Variants of a minibinder against a YcgL domain-containing protein

Target, a YcgL domain-containing protein from Xanthomonadaceae: MLLIDISESTIFHGHEMSRKPWAYQSELAVRPPIAVVDEATFIQQNLKPSATTQDLEQLLLRSEQAATTLTENGYLVLRKNQVFSSPAEIEAKP

Starting minibinder, 94 residues: GRLVVALPPDQGYAAVEAEISRDGRVVERARERVGETDLVYFSLARVYRDGERLVVRLRLLDKNDRVLERLRAEVTARADRPIAIKANEATPDN

Predicted complex (target, then binder):
Amino acid sequence: MLLIDISESTIFHGHEMSRKPWAYQSELAVRPPIAVVDEATFIQQNLKPSATTQDLEQLLLRSEQAATTLTENGYLVLRKNQVFSSPAEIEAKP
Amino acid sequence: GRLVVALPPDQGYAAVEAEISRDGRVVERARERVGETDLVYFSLARVYRDGERLVVRLRLLDKNDRVLERLRAEVTARADRPIAIKANEATPDN
Repeated sequence: MLLIDISESTIFHGHEMSRKPWAYQSELAVRPPIAVVDEATFIQQNLKPSATTQDLEQLLLRSEQAATTLTENGYLVLRKNQVFSSPAEIEAKP
Repeated sequence: GRLVVALPPDQGYAAVEAEISRDGRVVERARERVGETDLVYFSLARVYRDGERLVVRLRLLDKNDRVLERLRAEVTARADRPIAIKANEATPDN
């Protein structure tokens, strides 16, 4: 009864293929997902009339933390005022 | 750094001019238009150190560049957040 090491030879029947150099750099170009954050609208929707300056500061920090989280998940993050236009489907809410 | 000014709604403001002083000397001036929200964002050219005490003078303008309000706020710069000012908590600047 032959015991075949399937984990290496079967997966790496493409072993020589997986060792092949990066043959086509243009085919491997990084294309991150894009997120657009509209911080001003987020703050306007969440800043109550009775809010203090400290409340405003907290909303600004929350927006920055949301953007940082998106970057950590691989997104290219843009502020809405940095783009001429953006589809609503890529807008992220903080 | 950033400066964010929150305006009271529906007052007819069309632009805001900001003048930042340190140690009694003006170190930066900026002007921004009021957009679709009541939040005005300034991208400041200078980076202020954590704990720096600043005086921000604001001129709130109508659509004809007439000054409707002159305001002053004393703020302390923090490295982890933008400078935030609620206009209705600032003092008049005579």

The site comprised a helical stretch of the target carrying E39, A40, I43 and Q44, a loop with A51 and T52, and a second helical stretch from T53 to L61. Binder residues 37 to 41 faced the first stretch, while V4 and residues 81 to 89 faced the loop and the second. Every gain, loss or lack of effect described here was computed rather than measured, as were the structures. Each mutant was compared with its parent, the best design up to that point, and all changes were made in the binder.

Changing R to H at position 81 was predicted to be harmless. Histidine in this loop still lay against target L61 but lost the salt bridge to E57, suggesting that the charge pair contributed little. The starting design remained the parent.

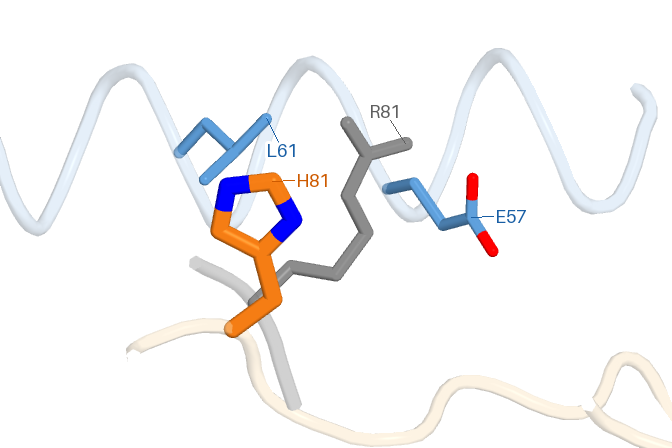
R to H at position 81 beside target E57 and L61, with the old side chain in gray, the new one in orange and target residues in blue. Here and below, any dashes link polar atoms that lie close in one sampled model; the text counts only contacts that most of the models share.

Changing K to M at position 86 was predicted to strengthen binding greatly. The lysine, on a strand, had touched target A51 and T52 and hydrogen-bonded to the A51 backbone. Methionine gave up that bond but also reached L47, T53 and L56, and its backbone hydrogen-bonded to T53. An uncharged side chain probably suited this leucine-lined patch better, outweighing the loss of binder R81's salt bridge. This mutant became the parent.

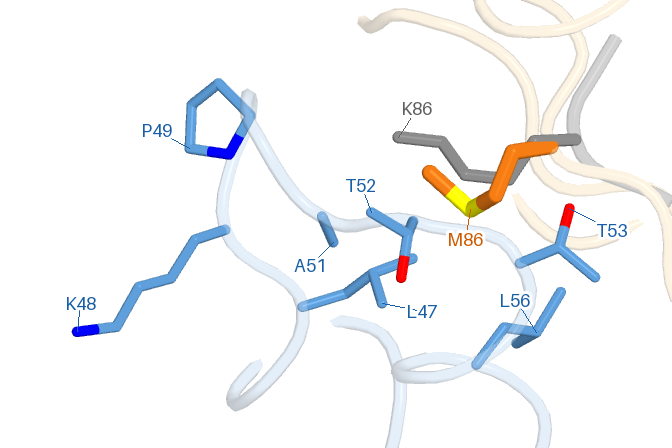
K to M at position 86, with target L47, A51, T52, T53 and L56.

With P to M at position 82, the modelled interaction was about as strong as before. This loop position traded contact with target L60 for R79. Binder Y41 gained contact with target N81, while binder R2 lost its salt bridge to E39 and binder D38 lost part of its hold on Q44. These shifts may have offset one another, and the change was not kept.

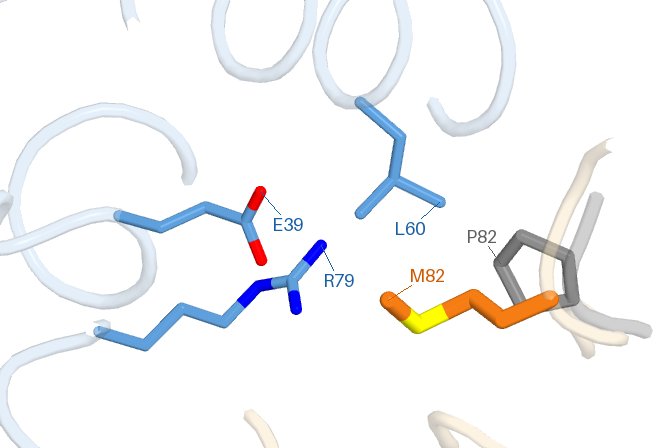
P to M at position 82, with target E39, L60 and R79.

A mutant combining D to N at position 38, L to K at position 39 and I to L at position 85 was predicted to bind much more weakly. Position 38 lost its hydrogen bonds to target Q44. The new lysine bonded to Q44 but abandoned leucine's nonpolar contacts with target A40 and I43, and binder Y41 came away from target E39. Position 85 only grazed the target in either form. Placing a charge at a hydrophobic contact was a plausible cause, although no change was tested alone. The parent was retained.

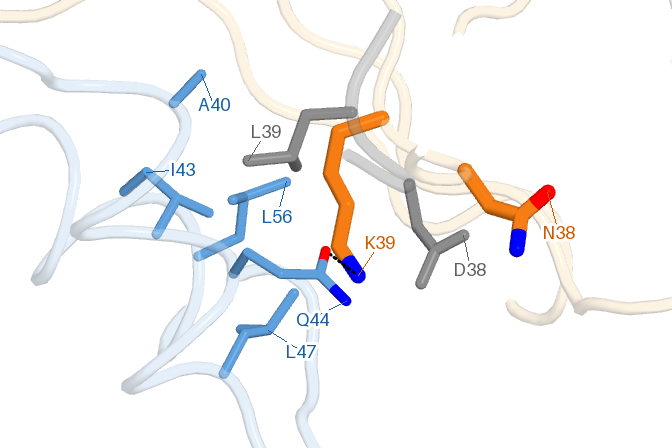
L to K at position 39 and D to N at position 38, with target A40, I43 and Q44.

Changing D to S at position 38 was expected to leave affinity about the same and was not adopted. Serine preserved both the backbone and side-chain hydrogen bonds to target Q44, so the negative charge appeared dispensable.

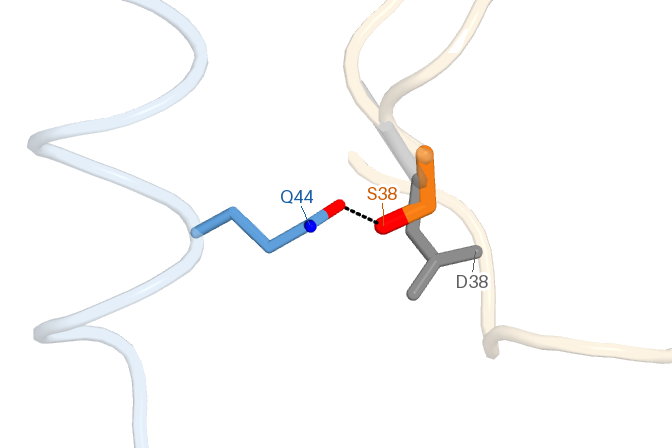
D to S at position 38, with target Q44.

Together, D to L at position 38, Y to R at position 41 and A to I at position 84 were predicted to be very harmful. Leucine made no lasting contact with target Q44. Arginine replaced tyrosine's hydrogen bond to target E39 with a salt bridge, but sat near the like charge of target R79, and binder R2 lost its own bridge to E39. Isoleucine extended alanine's contact with target L56 to T53, E57 and L60. Lost hydrogen bonds, repulsion or crowding could each have contributed, and the set was discarded.

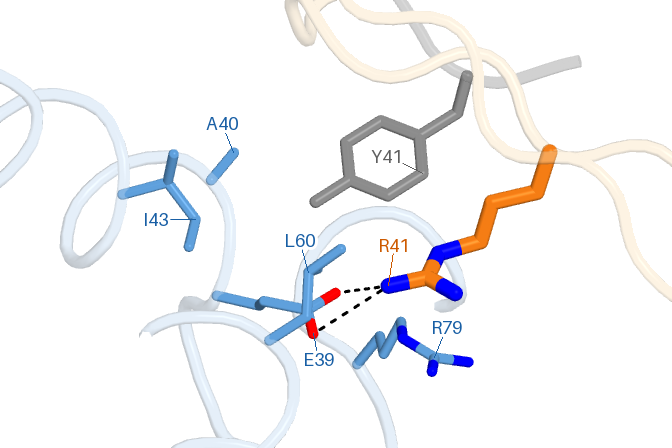
Y to R at position 41, with target E39, A40 and R79.

Changing L to I at position 39 was expected to enhance affinity. Both isomers rested against target A40 and I43, so the contacts did not explain the gain, though isoleucine's general preference for strands may have helped. The change was carried forward alongside M86.

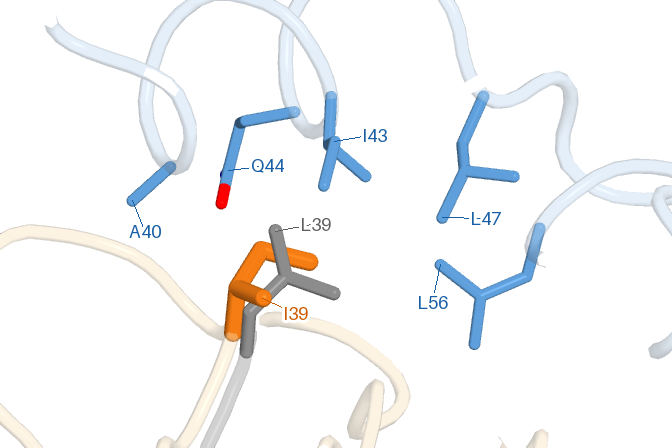
L to I at position 39, with target A40, I43 and Q44.

Changing A to Y at position 84 was predicted to weaken binding sharply. Tyrosine reached beyond target L56 to E57 and L60, while binder R2 lost its salt bridge to E39. Despite the added contacts, the ring was probably too bulky to fit comfortably against the helix. Alanine was retained.

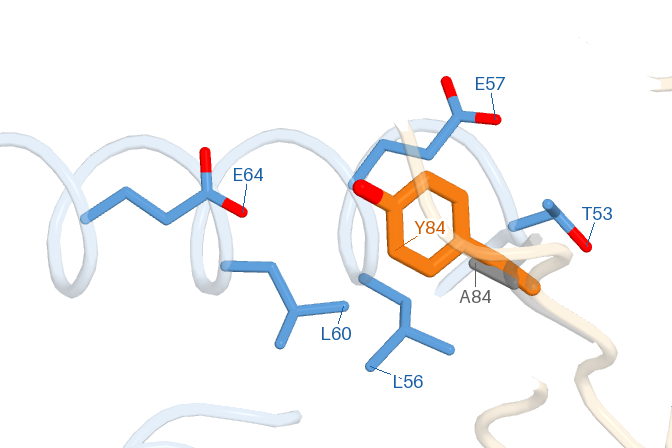
A to Y at position 84, with target L56, E57 and L60.

Changing E to T at position 89 was predicted to be neutral and was not kept. Glutamate had touched target T52 and hydrogen-bonded to the backbone and side chain of T53, whereas threonine only brushed A51 and T53. Those bonds from the binder's loop apparently gave little net benefit.

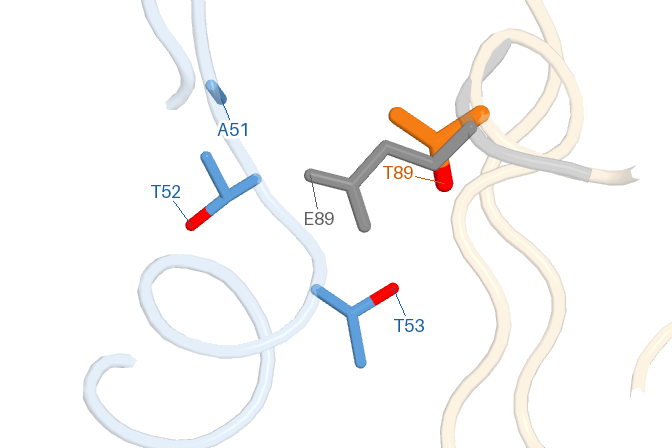
E to T at position 89, with target A51, T52 and T53.

A mutant with D to A at position 38, M to Y at position 86 and E to S at position 89 was predicted to bind more tightly. Alanine kept the backbone hydrogen bond to target Q44, by then the aspartate's only contact. Tyrosine stayed against target L47, A51 and T52, kept the backbone bond to T53 and added a hydrogen bond to the K48 backbone. It no longer reached target L56, which binder A6 now touched. Serine preserved the bonds to T53, and binder N88 gained one to the backbone of target P49. Fuller hydrogen bonding to the target loop may explain the gain, but no single change could be credited. This mutant became the parent.

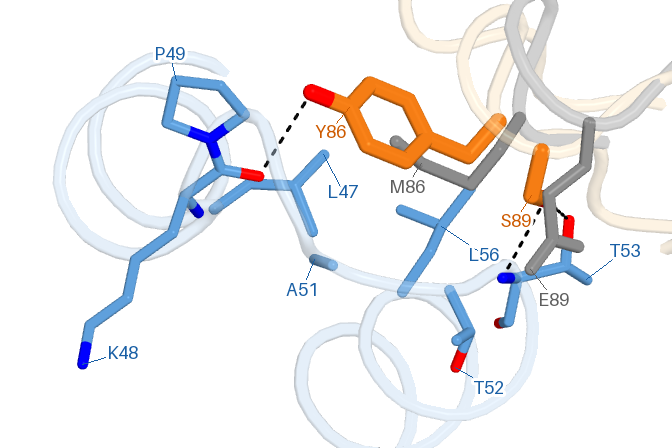
M to Y at position 86 and E to S at position 89, with target L47, K48, P49, A51, T52 and T53.

With A to L at position 6, the modelled interaction became much weaker. Leucine touched target L47 as well as L56, but hydrogen bonds from binder A38, Y86 and N88 to target Q44, K48 and P49, respectively, disappeared. The larger side chain on this strand probably wedged the surfaces apart, and it was rejected.

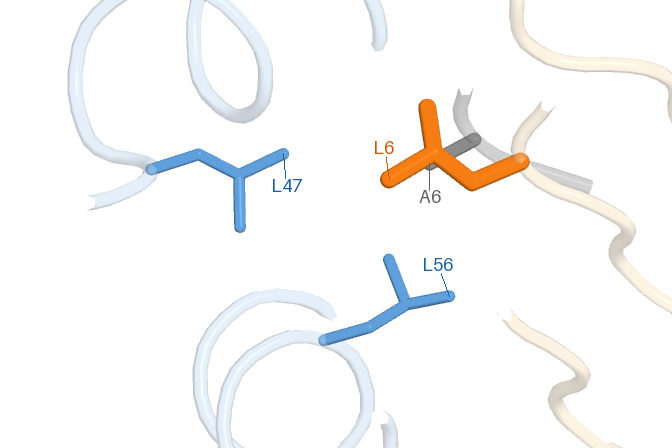
A to L at position 6, with target L47 and L56.

Changing I to V at position 39 was predicted to make little difference to binding. Valine, also branched at its beta carbon, still met target A40 and I43, suggesting that the extra methyl group was unnecessary. The parent kept isoleucine.

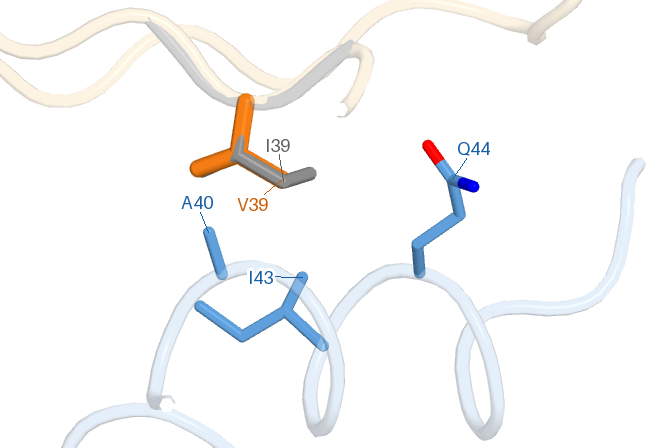
I to V at position 39, with target A40, I43 and Q44.

Changing A to S at position 84 was expected to have a negligible effect on affinity and was not adopted. Serine lay against target L56 as alanine had, consistent with size mattering more than polarity here.

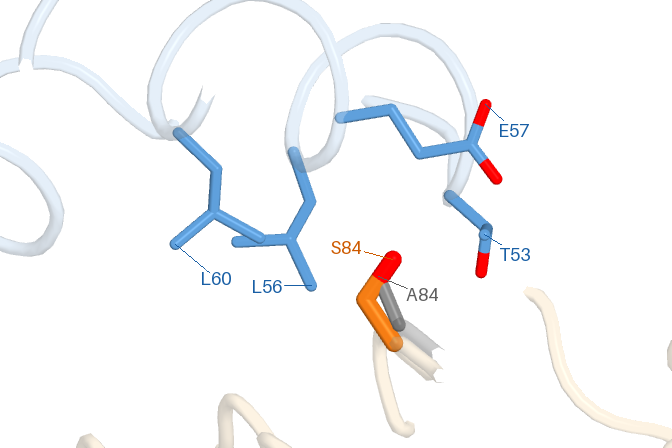
A to S at position 84, with target T53, L56, E57 and L60.

Changing I to G at position 85 was expected to reduce affinity greatly. Isoleucine had only skimmed target T53 and L56, and glycine made no stable contact. Yet the binder shifted on the target, losing the backbone hydrogen bonds from its A38 to Q44 and its Y86 to T53. Flexible glycine may have loosened the strand that presents Y86. The change was discarded.

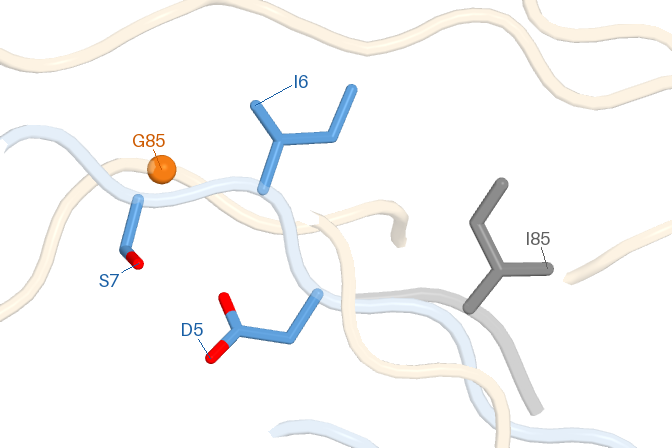
I to G at position 85, with the old binder overlaid on the new pose and target D5, I6 and S7 drawn.

Changing Y to H at position 41 was predicted to weaken binding. Histidine kept the hydrogen bond to target E39 and the contact with N81, but no longer nestled against E39. The smaller ring probably covered this surface less well, and the return of binder R2's salt bridge did not compensate. Tyrosine stayed.

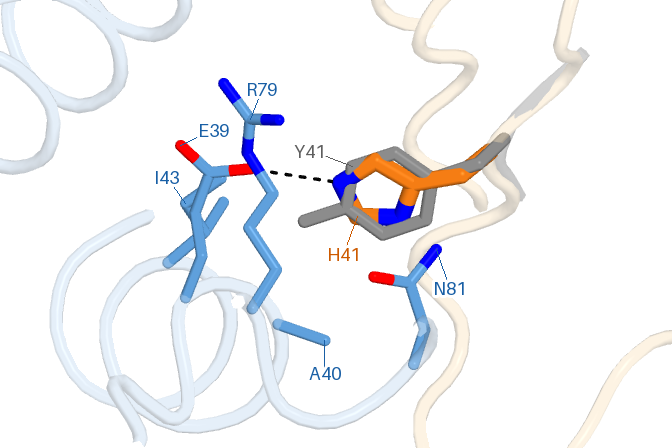
Y to H at position 41, with target E39, R79 and N81.

With A to V at position 84, the modelled interaction held about steady. Valine touched target L60 in addition to L56, but binder V4 lost L60, so one contact may simply have replaced another. The parent was unchanged.

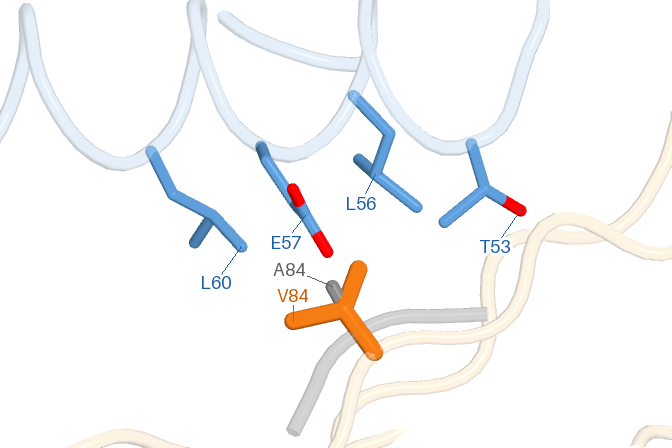
A to V at position 84, with target L56 and L60.

Changing V to I at position 4 was predicted to be harmless but was not kept. Either side chain leaned on target L60, and binder Y41's loss of close packing with target E39 carried no evident cost here, so that contact alone may not explain the histidine result.

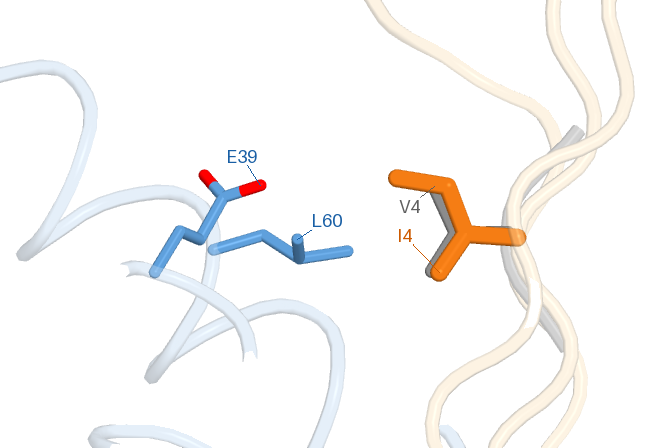
V to I at position 4, with target E39 and L60.

The best design overall carried A38, I39, Y86 and S89. It had a confidently modelled interface and was predicted to bind much more tightly than the starting design.

Its sequence: GRLVVALPPDQGYAAVEAEISRDGRVVERARERVGETAIVYFSLARVYRDGERLVVRLRLLDKNDRVLERLRAEVTARADRPIAIYANSATPDN

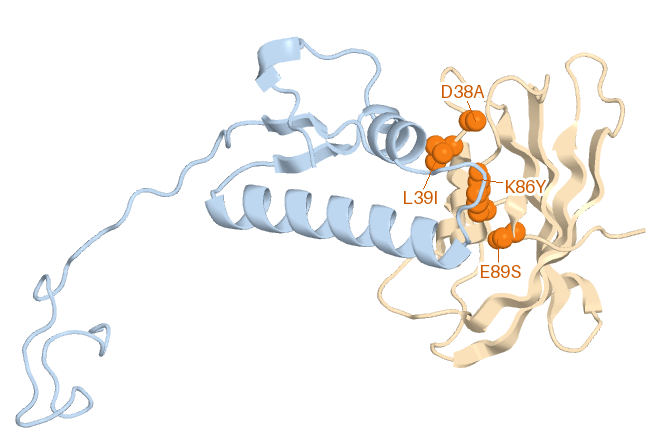
The final complex, with the target in pale blue, the binder in pale orange and side chains that differ from the start as orange spheres.

For this target, the predictions favored a large, uncharged side chain at binder position 86, set against target L47, A51 and T52. Methionine was far preferable to lysine, and tyrosine served in the best combination. Against target A40 and I43 they favored a beta-branched hydrophobic residue, isoleucine or valine, at position 39, and beside target E39 they favored tyrosine over histidine at position 41. Facing target L56, they called for compact residues: alanine at position 6, and alanine, serine or valine at position 84. Charges at positions 38, 81 and 89 appeared optional. The predictions argued against leucine at position 6, tyrosine at 84 and glycine at 85, and, less certainly because other changes accompanied them, against positive charges at 39 and 41.